Design review of a minibinder against a putative Legionellaceae integrase domain

The target was a putative integrase N-terminal domain-containing protein from Legionellaceae, and the sequence used may represent a single domain. Its site was a mostly helical surface, with hydrophobic side chains among glutamines and basic residues.

Target sequence: MRKYSLRQTANRYLKTDNRGSFKNKKHRTFVIHKMIDDLFIIGNVPSCWNALKIAHIQQLVQYWQKQKIKPATIMRYMTVIRDFLNNITWLFTIFFKLLFK

Starting binder, 77 residues: NEELQEYLELAERLDDPADMTDLLAILIVRVGTAEANRDYQEFMERLQAEAPGLTPEEIVARQKAFLREVVAKAEAQ

Structure prediction before any mutation:
Amino acid sequence: MRKYSLRQTANRYLKTDNRGSFKNKKHRTFVIHKMIDDLFIIGNVPSCWNALKIAHIQQLVQYWQKQKIKPATIMRYMTVIRDFLNNITWLFTIFFKLLFK
Amino acid sequence: NEELQEYLELAERLDDPADMTDLLAILIVRVGTAEANRDYQEFMERLQAEAPGLTPEEIVARQKAFLREVVAKAEAQ
């Protein structure tokens, strides 16, 4: 089971990221934990953050849209996710350019 | 439809190419057709080729026009 590994790695980074207000830090933590939890619900979880594929992101967006999460909210989630991945992996913002090949 | 109109309203308020790119990607997943994906890929390739000569404002304007076109096609079906 990879949930603890993904969450532990994420929490190590999130604890040291003090940019913005406490509310902003709390929001980043919520989004990344939601990302991890929802990937487990979908049933397609990468072994580590560096193994994350564009298909995982596509499935997350589809899942959130099926849950009727508003586009503006999904955009805010994507902003947090992109920044997070850029700081803990070798994945770049180009990741979203490849979302649709 | 009400959901597609949300994309138009949100796009109207955006002024940054990166934000518009994210919104476009989310819209294309929502529409989910082979045609929409093909149109998006062609748009992004054309935009990448021309972008060095465009201001951020010009890039955003093109992104908004494309988003309106995607919504209009989806609503026509």
């Amino acid at each position: 089971m990879r949930k603890y590994s993904l969450r532990q790695t994420a929490n190590r980074y999130l604890k040291t990221d003090n940019r913005g207000s406490f509310k902003n830090k709390k929001h980043r933590t919520f989004v990344i934990h939601k990302m991890i939890d929802d990937l487990f619900i979908i049933g397609n979880v990468p072994s580590c953050w560096n193994a994350l594929k564009i298909a995982h992101i596509q499935q997350l967006v589809q899942y959130w849209q099926k849950q009727k999460i508003k586009p503006a909210t999904i955009m805010r989630y994507m902003t947090v996710i992109r920044d997070f991945l850029n700081n803990i992996t070798w994945l770049f913002t180009i990741f979203f350019k490849l979302l649709f090949k | 439809n009400e959901e597609l109109q949300e994309y138009l309203e949100l796009a109207e308020r955006l002024d940054d190419p990166a934000d518009m790119t994210d919104l476009l990607a989310i819209l294309i997943v929502r529409v989910g057709t082979a045609e929409a994906n093909r149109d998006y890929q062609e748009f992004m390739e054309r935009l990448q080729a021309e972008a060095p000569g465009l201001t951020p404002e010009e890039i955003v304007a093109r992104q908004k026009a494309f988003l309106r076109e995607v919504v209009a096609k989806a609503e026509a079906q």

All structures and outcomes here were computed, and none was measured in an assay.

At the start, the binder's first helix lay against target Pro71 and Ala72. Its second ran from target Arg82 across Met75, Ile74 and Val61 to Gln62 and Gln65, and also met Phe100. Each candidate was built from, and compared with, the baseline, meaning the best design up to that point.

The first candidate changed Gln48 to His in the binder's third helix, where the glutamine had no stable contact. Predicted binding was essentially unchanged, and the baseline stayed. The histidine found no lasting partner either.

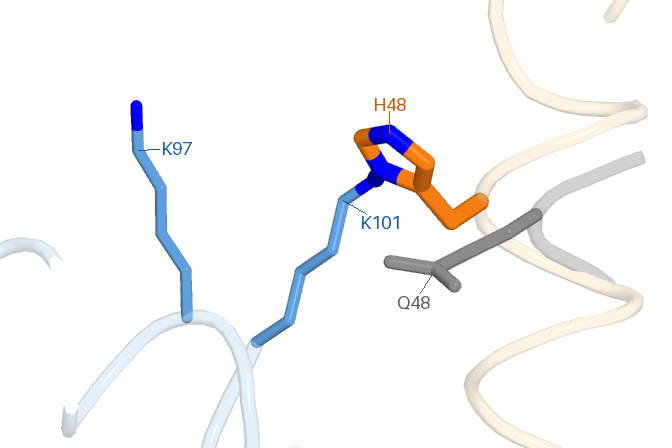
Gln48 to His near target Lys97 and Lys101, with the old side chain gray, the new one orange and target residues blue. The close-ups each come from a single predicted structure, whose polar contacts are dashed; the text counts only contacts that most of the models share.

Next came Glu6 to Gln, Leu10 to Trp, Ala25 to Leu and Ile28 to Trp. Glu6 had touched target Pro71, Leu10 had met Pro71 and Ala72, and the other two lay against Phe100. The modelled interaction got much weaker, and the set was dropped. Gln6 lost contact and Leu25 only grazed the target, while Trp10 added target Met75 and Trp28 met Gln58. So much added bulk may have kept the helices from seating well.

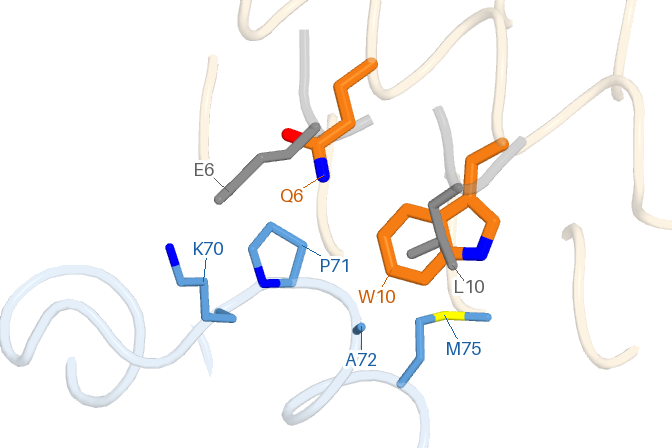
Leu10 to Trp and Glu6 to Gln, with target Pro71, Ala72 and Met75.

Glu6 to Trp alone replaced a residue resting on target Pro71. Predicted binding stayed level, so Glu6 remained. The tryptophan spread over target Lys68, Lys70 and Pro71, binder Glu3 formed a salt bridge with Lys68, and binder Tyr7 hydrogen-bonded to target Gln65. These extra contacts brought no evident benefit.

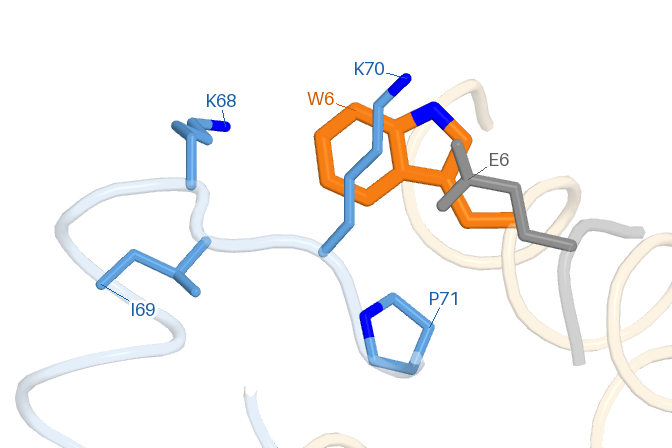
Glu6 to Trp, with target Lys68, Lys70 and Pro71.

Another candidate combined Asp19 to Thr, Asp22 to Met, Val29 to Pro and Asn37 to Leu. Asp22 had formed a salt bridge with target Arg82, and Val29 had contacted Val61, Gln62 and Phe100; Asp19 and Asn37 only brushed the target. It was predicted to bind far more weakly and was discarded. No reliable placement emerged. Proline, which breaks helical hydrogen bonding, was a plausible but untested culprit.

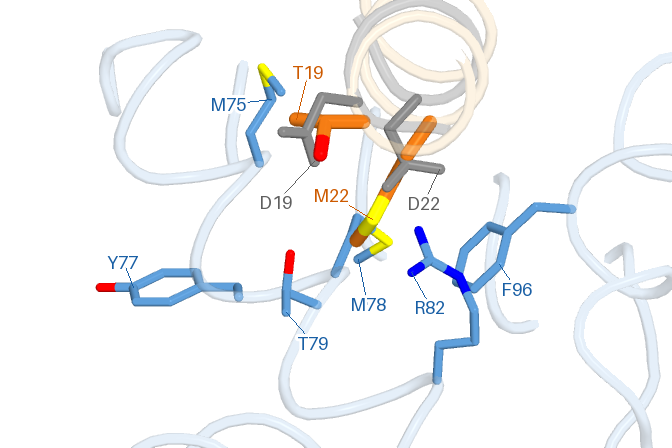
Asp22 to Met and Asp19 to Thr, overlaid on the earlier pose near target Met75, Met78 and Arg82.

Val29 to Ile lengthened the second-helix side chain that met target Val61, Gln62 and Phe100. This was predicted to boost binding, and it became the baseline. Ile29 kept Val61 and Gln62 and exchanged Phe100 for Gln58. Its extra carbon probably fitted well against the valine and the nonpolar stems of the glutamines.

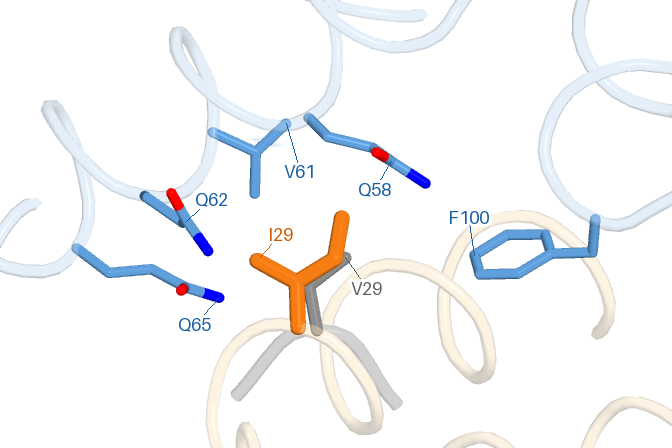
Val29 to Ile, with target Gln58, Val61, Gln62 and Phe100.

Glu6 to Leu, Ala25 to Ser, Ile26 to Val and Arg30 to Leu followed. The old residues had respectively contacted target Pro71, Phe100, the Val61/Ile74/Met75 patch and Gln65. Predicted binding fell sharply, and the baseline held. The binder could not be positioned with confidence, and no one change could be blamed.

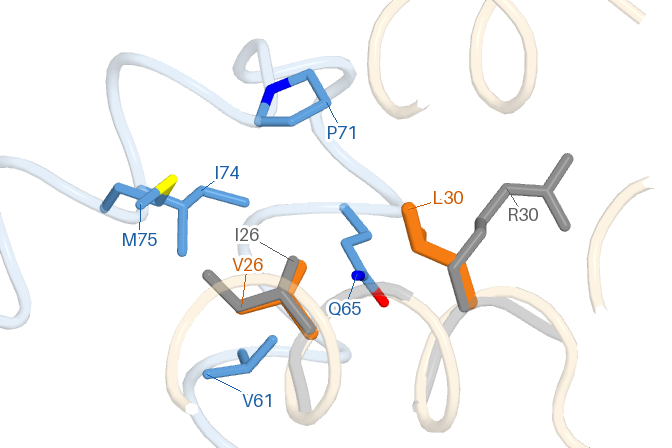
Ile26 to Val and Arg30 to Leu, overlaid on the earlier pose near target Val61, Gln65 and Ile74.

The next candidate carried Thr21 to Asn, Ile28 to Pro, Ile29 to Thr and Glu42 to Ala. Of these, only Ile29 had firm contacts, with target Gln58, Val61 and Gln62. The modelled interaction got far weaker, so none was kept. The binding arrangement was uncertain; a helix-breaking proline and a hydroxyl facing Val61 could each have contributed.

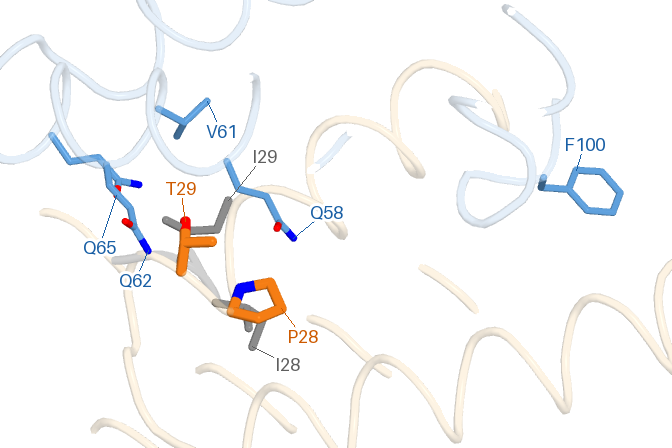
Ile29 to Thr and Ile28 to Pro, with target Gln58, Val61 and Gln62.

Ile26 to Lys altered a residue that sat on target Val61, Ile74 and Met75 and hydrogen-bonded through its backbone to Gln65. This single change was predicted to diminish binding greatly and was rejected. No dependable pose remained, most likely because burying a charge against that hydrophobic patch was costly.

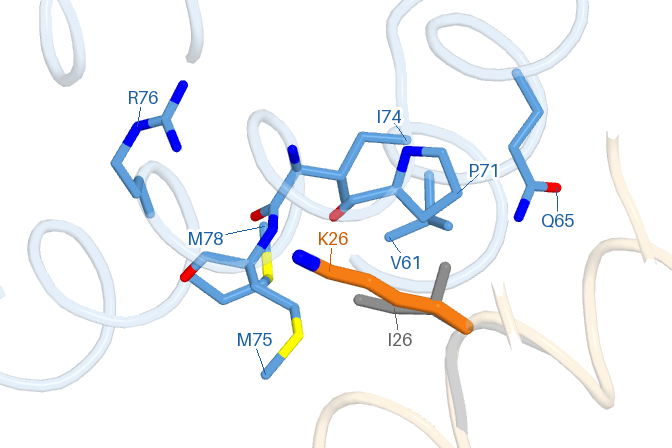
Ile26 to Lys, overlaid on the earlier pose near target Val61, Ile74 and Met75.

Tyr7 to Phe, Ala25 to Leu, Ile28 to Val and Ile29 to Ala were tried together. Tyr7 had touched target Pro71, Ala25 Phe100, and Ile29 Gln58, Val61 and Gln62; Ile28 was by now free. The candidate was predicted to bind much more weakly and was set aside. The binder shifted, bringing Leu25 onto target Ile54 and Gln58 and Asp22 onto Met78. Phe7 held Pro71, but Ala29 retained only Val61, suggesting that alanine left too much space unfilled.

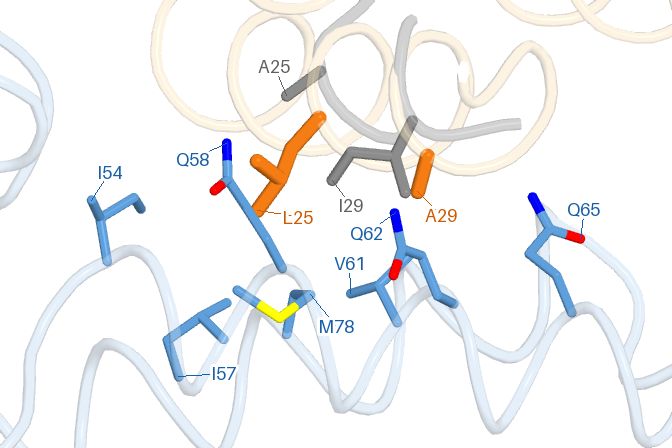
Ile29 to Ala and Ala25 to Leu, with target Ile54, Gln58, Val61 and Gln62.

Asp22 to Asn neutralized the binder residue paired with target Arg82. The modelled interaction was about as strong as before, and Asp22 stayed. Asn22 leaned on target Met75, while the backbone of binder Ala18 hydrogen-bonded to Arg82, perhaps making up for the lost salt bridge.

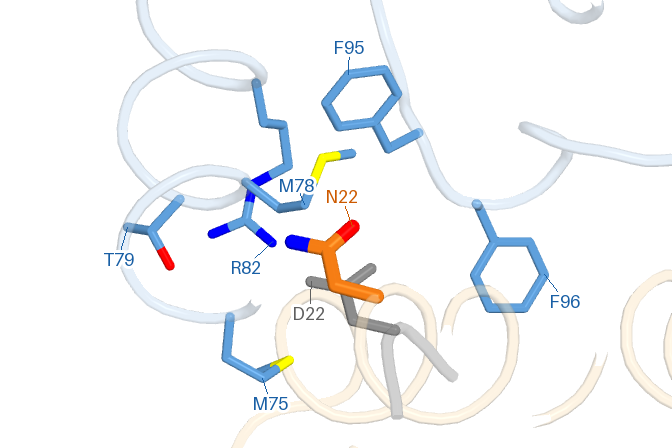
Asp22 to Asn, with target Met75, Met78 and Arg82.

Leu14 to Tyr, in a binder loop touching target Met75, was paired with Ile26 to Val, on the Val61/Ile74/Met75 patch. The modelled interaction got stronger, and both entered the baseline. Tyr14 lay against Met75. Val26 kept Val61, Ile74 and its backbone bond to Gln65 but released Met75, which binder Asp22 now touched. Aromatic rings pair well with methionine, and the smaller valine may have allowed closer seating, though neither change was isolated.

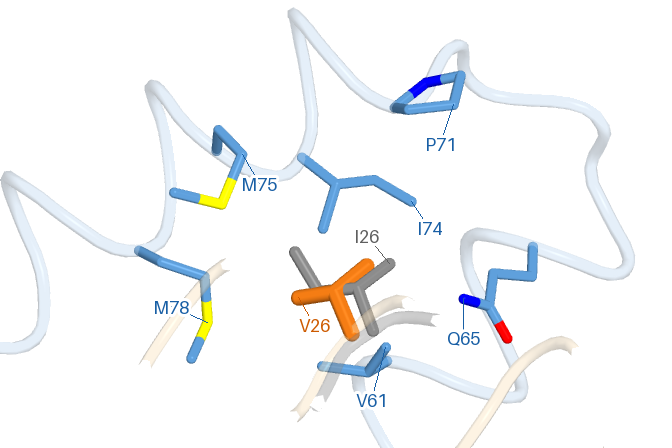
Ile26 to Val, with target Val61, Gln65, Ile74 and Met75.

Tyr40 to Leu replaced a third-helix residue that now only skimmed target Leu99. Predicted binding hardly moved, and the tyrosine was retained. Leu40 made no lasting contact, consistent with a peripheral position.

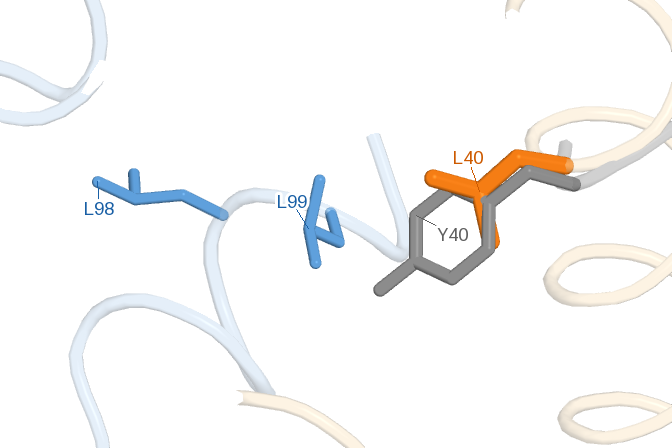
Tyr40 to Leu, with target Leu98 and Leu99.

The following candidate had Tyr7 to Phe, Asp19 to Phe, Ile28 to Val and Arg30 to Gln. Tyr7 had met target Pro71 and Arg30 Gln65, Asp19 had grazed Met75, Thr79 and Arg82, and Ile28 was free. It was predicted to bind more weakly and was not adopted. Gln30 hydrogen-bonded to Gln65, and Phe19 and Val26 met Met75, but binder Tyr14 lost it. Displacing the tyrosine, or removing an acid near Arg82, may have outweighed the gains.

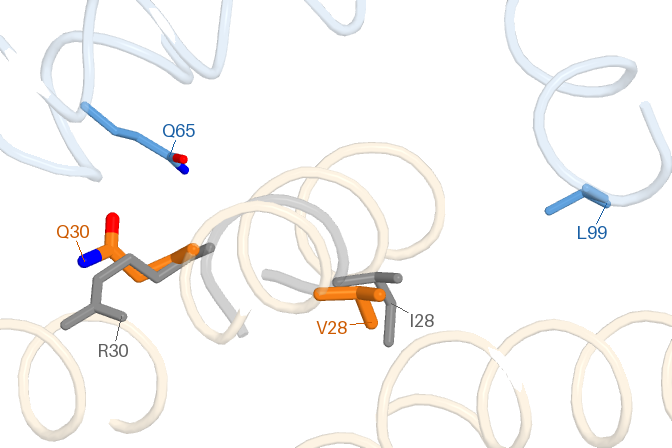
Arg30 to Gln and Ile28 to Val, with target Gln65 and Leu99.

Tyr7 to Phe was then combined with Val26 to Phe, Arg30 to Ser and Gln41 to Leu. The old residues had respectively met target Pro71, the Val61/Ile74 patch, Gln65 and, faintly, Phe100 and Lys101. The set was predicted to diminish binding severely and was abandoned. No convincing complex formed, possibly because phenylalanine was too large for a spot that suited valine and isoleucine.

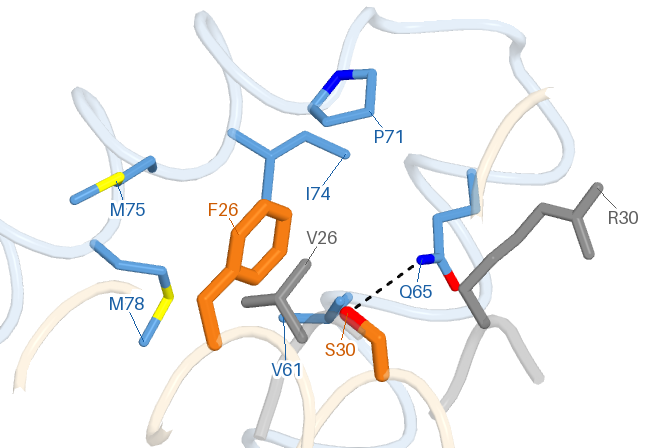
Val26 to Phe and Arg30 to Ser, with target Val61, Gln65 and Ile74.

Glu3 to Arg, Tyr7 to Phe, Ala18 to Ile and Gln48 to Thr came next. Glu3 and Tyr7 had contacted target Pro71, the Ala18 backbone had bonded to Arg82, and Gln48 was free. The modelled interaction got weaker, leaving the baseline in place. Arg3 lost contact, Phe7 kept Pro71, and Ile18 rested on Arg82 without the hydrogen bond. Binder Val26 lost its backbone bond to target Gln65, although Arg30 gained a hydrogen bond there. The lost backbone bonds may have mattered.

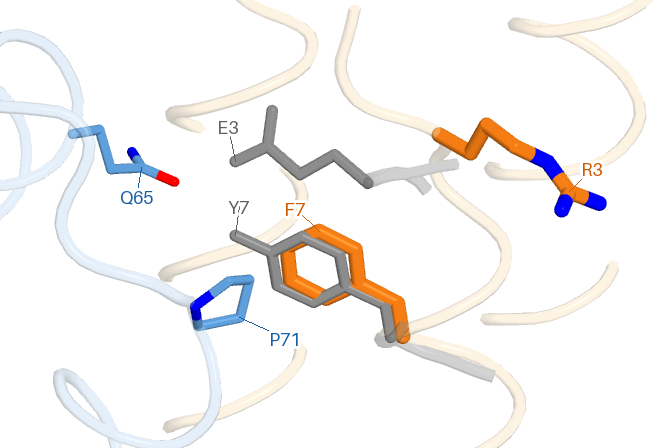
Tyr7 to Phe and Glu3 to Arg, with target Gln65 and Pro71.

Glu6 to Trp, Tyr7 to Gln, Leu10 to Val and Tyr14 to Leu reworked the residues covering target Pro71, Ala72 and Met75. Predicted binding dropped steeply, and the changes were discarded. The placement was unreliable. Since Trp6 and Leu14 had been tolerated earlier, suspicion fell on the reduced hydrophobic cover at binder positions 7 and 10.

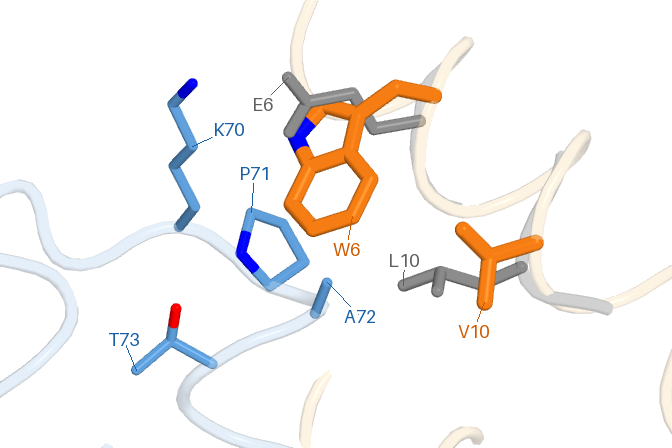
Glu6 to Trp and Leu10 to Val, overlaid on the earlier pose near target Pro71 and Ala72.

Another candidate made Glu3 to Lys, Ala25 to Leu, Ile29 to Val and, in the binder's fourth helix, Ala72 to Glu. Glu3 had touched target Pro71, Ala25 had brushed Leu99, Ile29 had met Gln58, Val61 and Gln62, and binder Ala72 was free. It was predicted to bind more tightly and became the baseline. In a shifted pose, Leu25 reached target Ile54, Ile57 and Val61, Val29 kept the isoleucine's partners, and Asp22 gained Met78. Binder Arg30 now held Gln65 through its backbone, while Lys3 and Glu72 had no stable contacts. Leu25's hydrophobic packing was the likeliest contributor, but its presence in two much poorer candidates suggested that it depended on its neighbors.

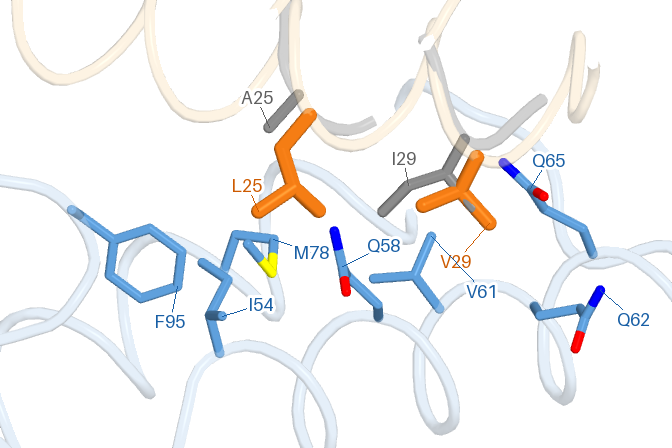
Ile29 to Val and Ala25 to Leu, with target Ile54, Gln58, Val61 and Gln62.

Arg13 to Asn changed a first-helix residue in slight contact with target Ala72. The prediction was practically the same, so Arg13 stayed. Asn13 made no stable contact, and little seemed to depend on this one.

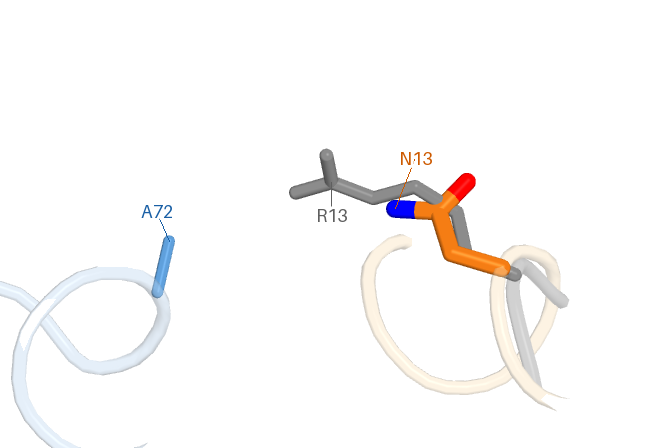
Arg13 to Asn, with target Ala72.

Leu10 to Phe, Asp19 to Thr, Asp22 to His and Leu23 to Glu were made together. Leu10 had covered target Pro71 and Ala72, both aspartates had formed salt bridges with Arg82, and Asp22 and Leu23 had touched Met75. The modelled interaction got much weaker, and the baseline stood. No trustworthy pose was found, plausibly because Arg82 lost its acidic partners while a charge was placed against Met75.

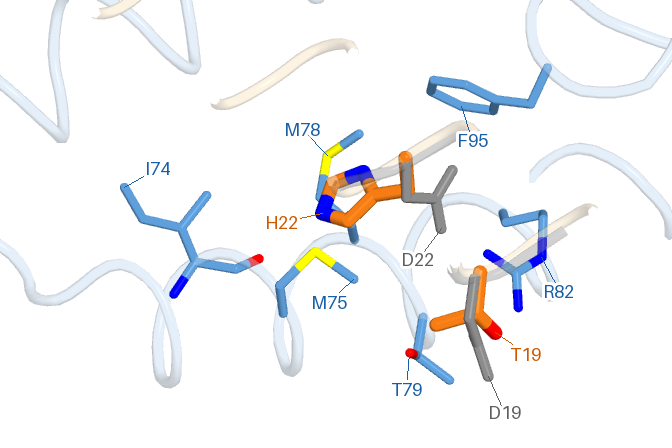
Asp22 to His and Asp19 to Thr, overlaid on the earlier pose near target Met75, Met78 and Arg82.

The best design overall carried Glu3 to Lys, Leu14 to Tyr, Ala25 to Leu, Ile26 to Val and Ala72 to Glu, with position 29 back at valine. It was predicted to bind far more tightly than the start, with a confidently modelled interface.

Final binder: NEKLQEYLELAERYDDPADMTDLLLVLIVRVGTAEANRDYQEFMERLQAEAPGLTPEEIVARQKAFLREVVEKAEAQ

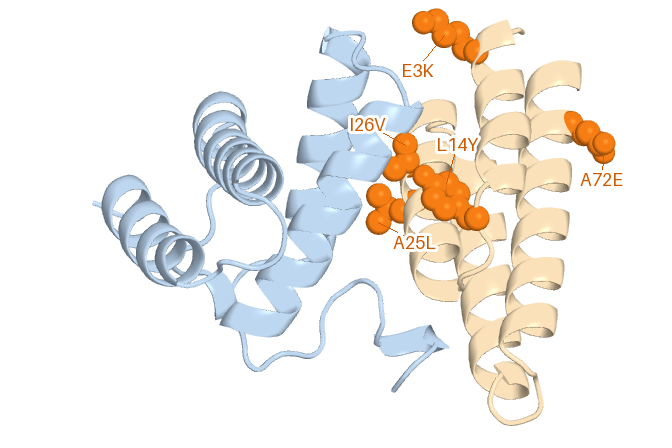
The final complex, with the target pale blue, the binder pale orange and side chains that differ from the start as orange spheres.

The predictions favored an aliphatic face on the binder's second helix: valine or isoleucine at 26 against target Val61 and Ile74, either residue at 29 against Gln58, Val61 and Gln62, and, with suitable neighbors, leucine at 25 against Ile54 and Ile57. Binder Tyr7 and Leu10 covered target Pro71, Tyr14 and Leu23 covered Met75, and the backbone at 26 and 30 engaged Gln65. Binder Asp19 and Asp22 complemented target Arg82, although Asn22 was tolerated. Single changes at binder positions 6, 13, 40 and 48 made little difference.

The clearest thing to avoid was lysine, and by inference other charges, at binder position 26. On the weaker evidence of combined changes, the predictions also disfavored proline within the second helix, an aromatic at 10 or 26, alanine or threonine at 29, replacing Tyr7 and removing both aspartates.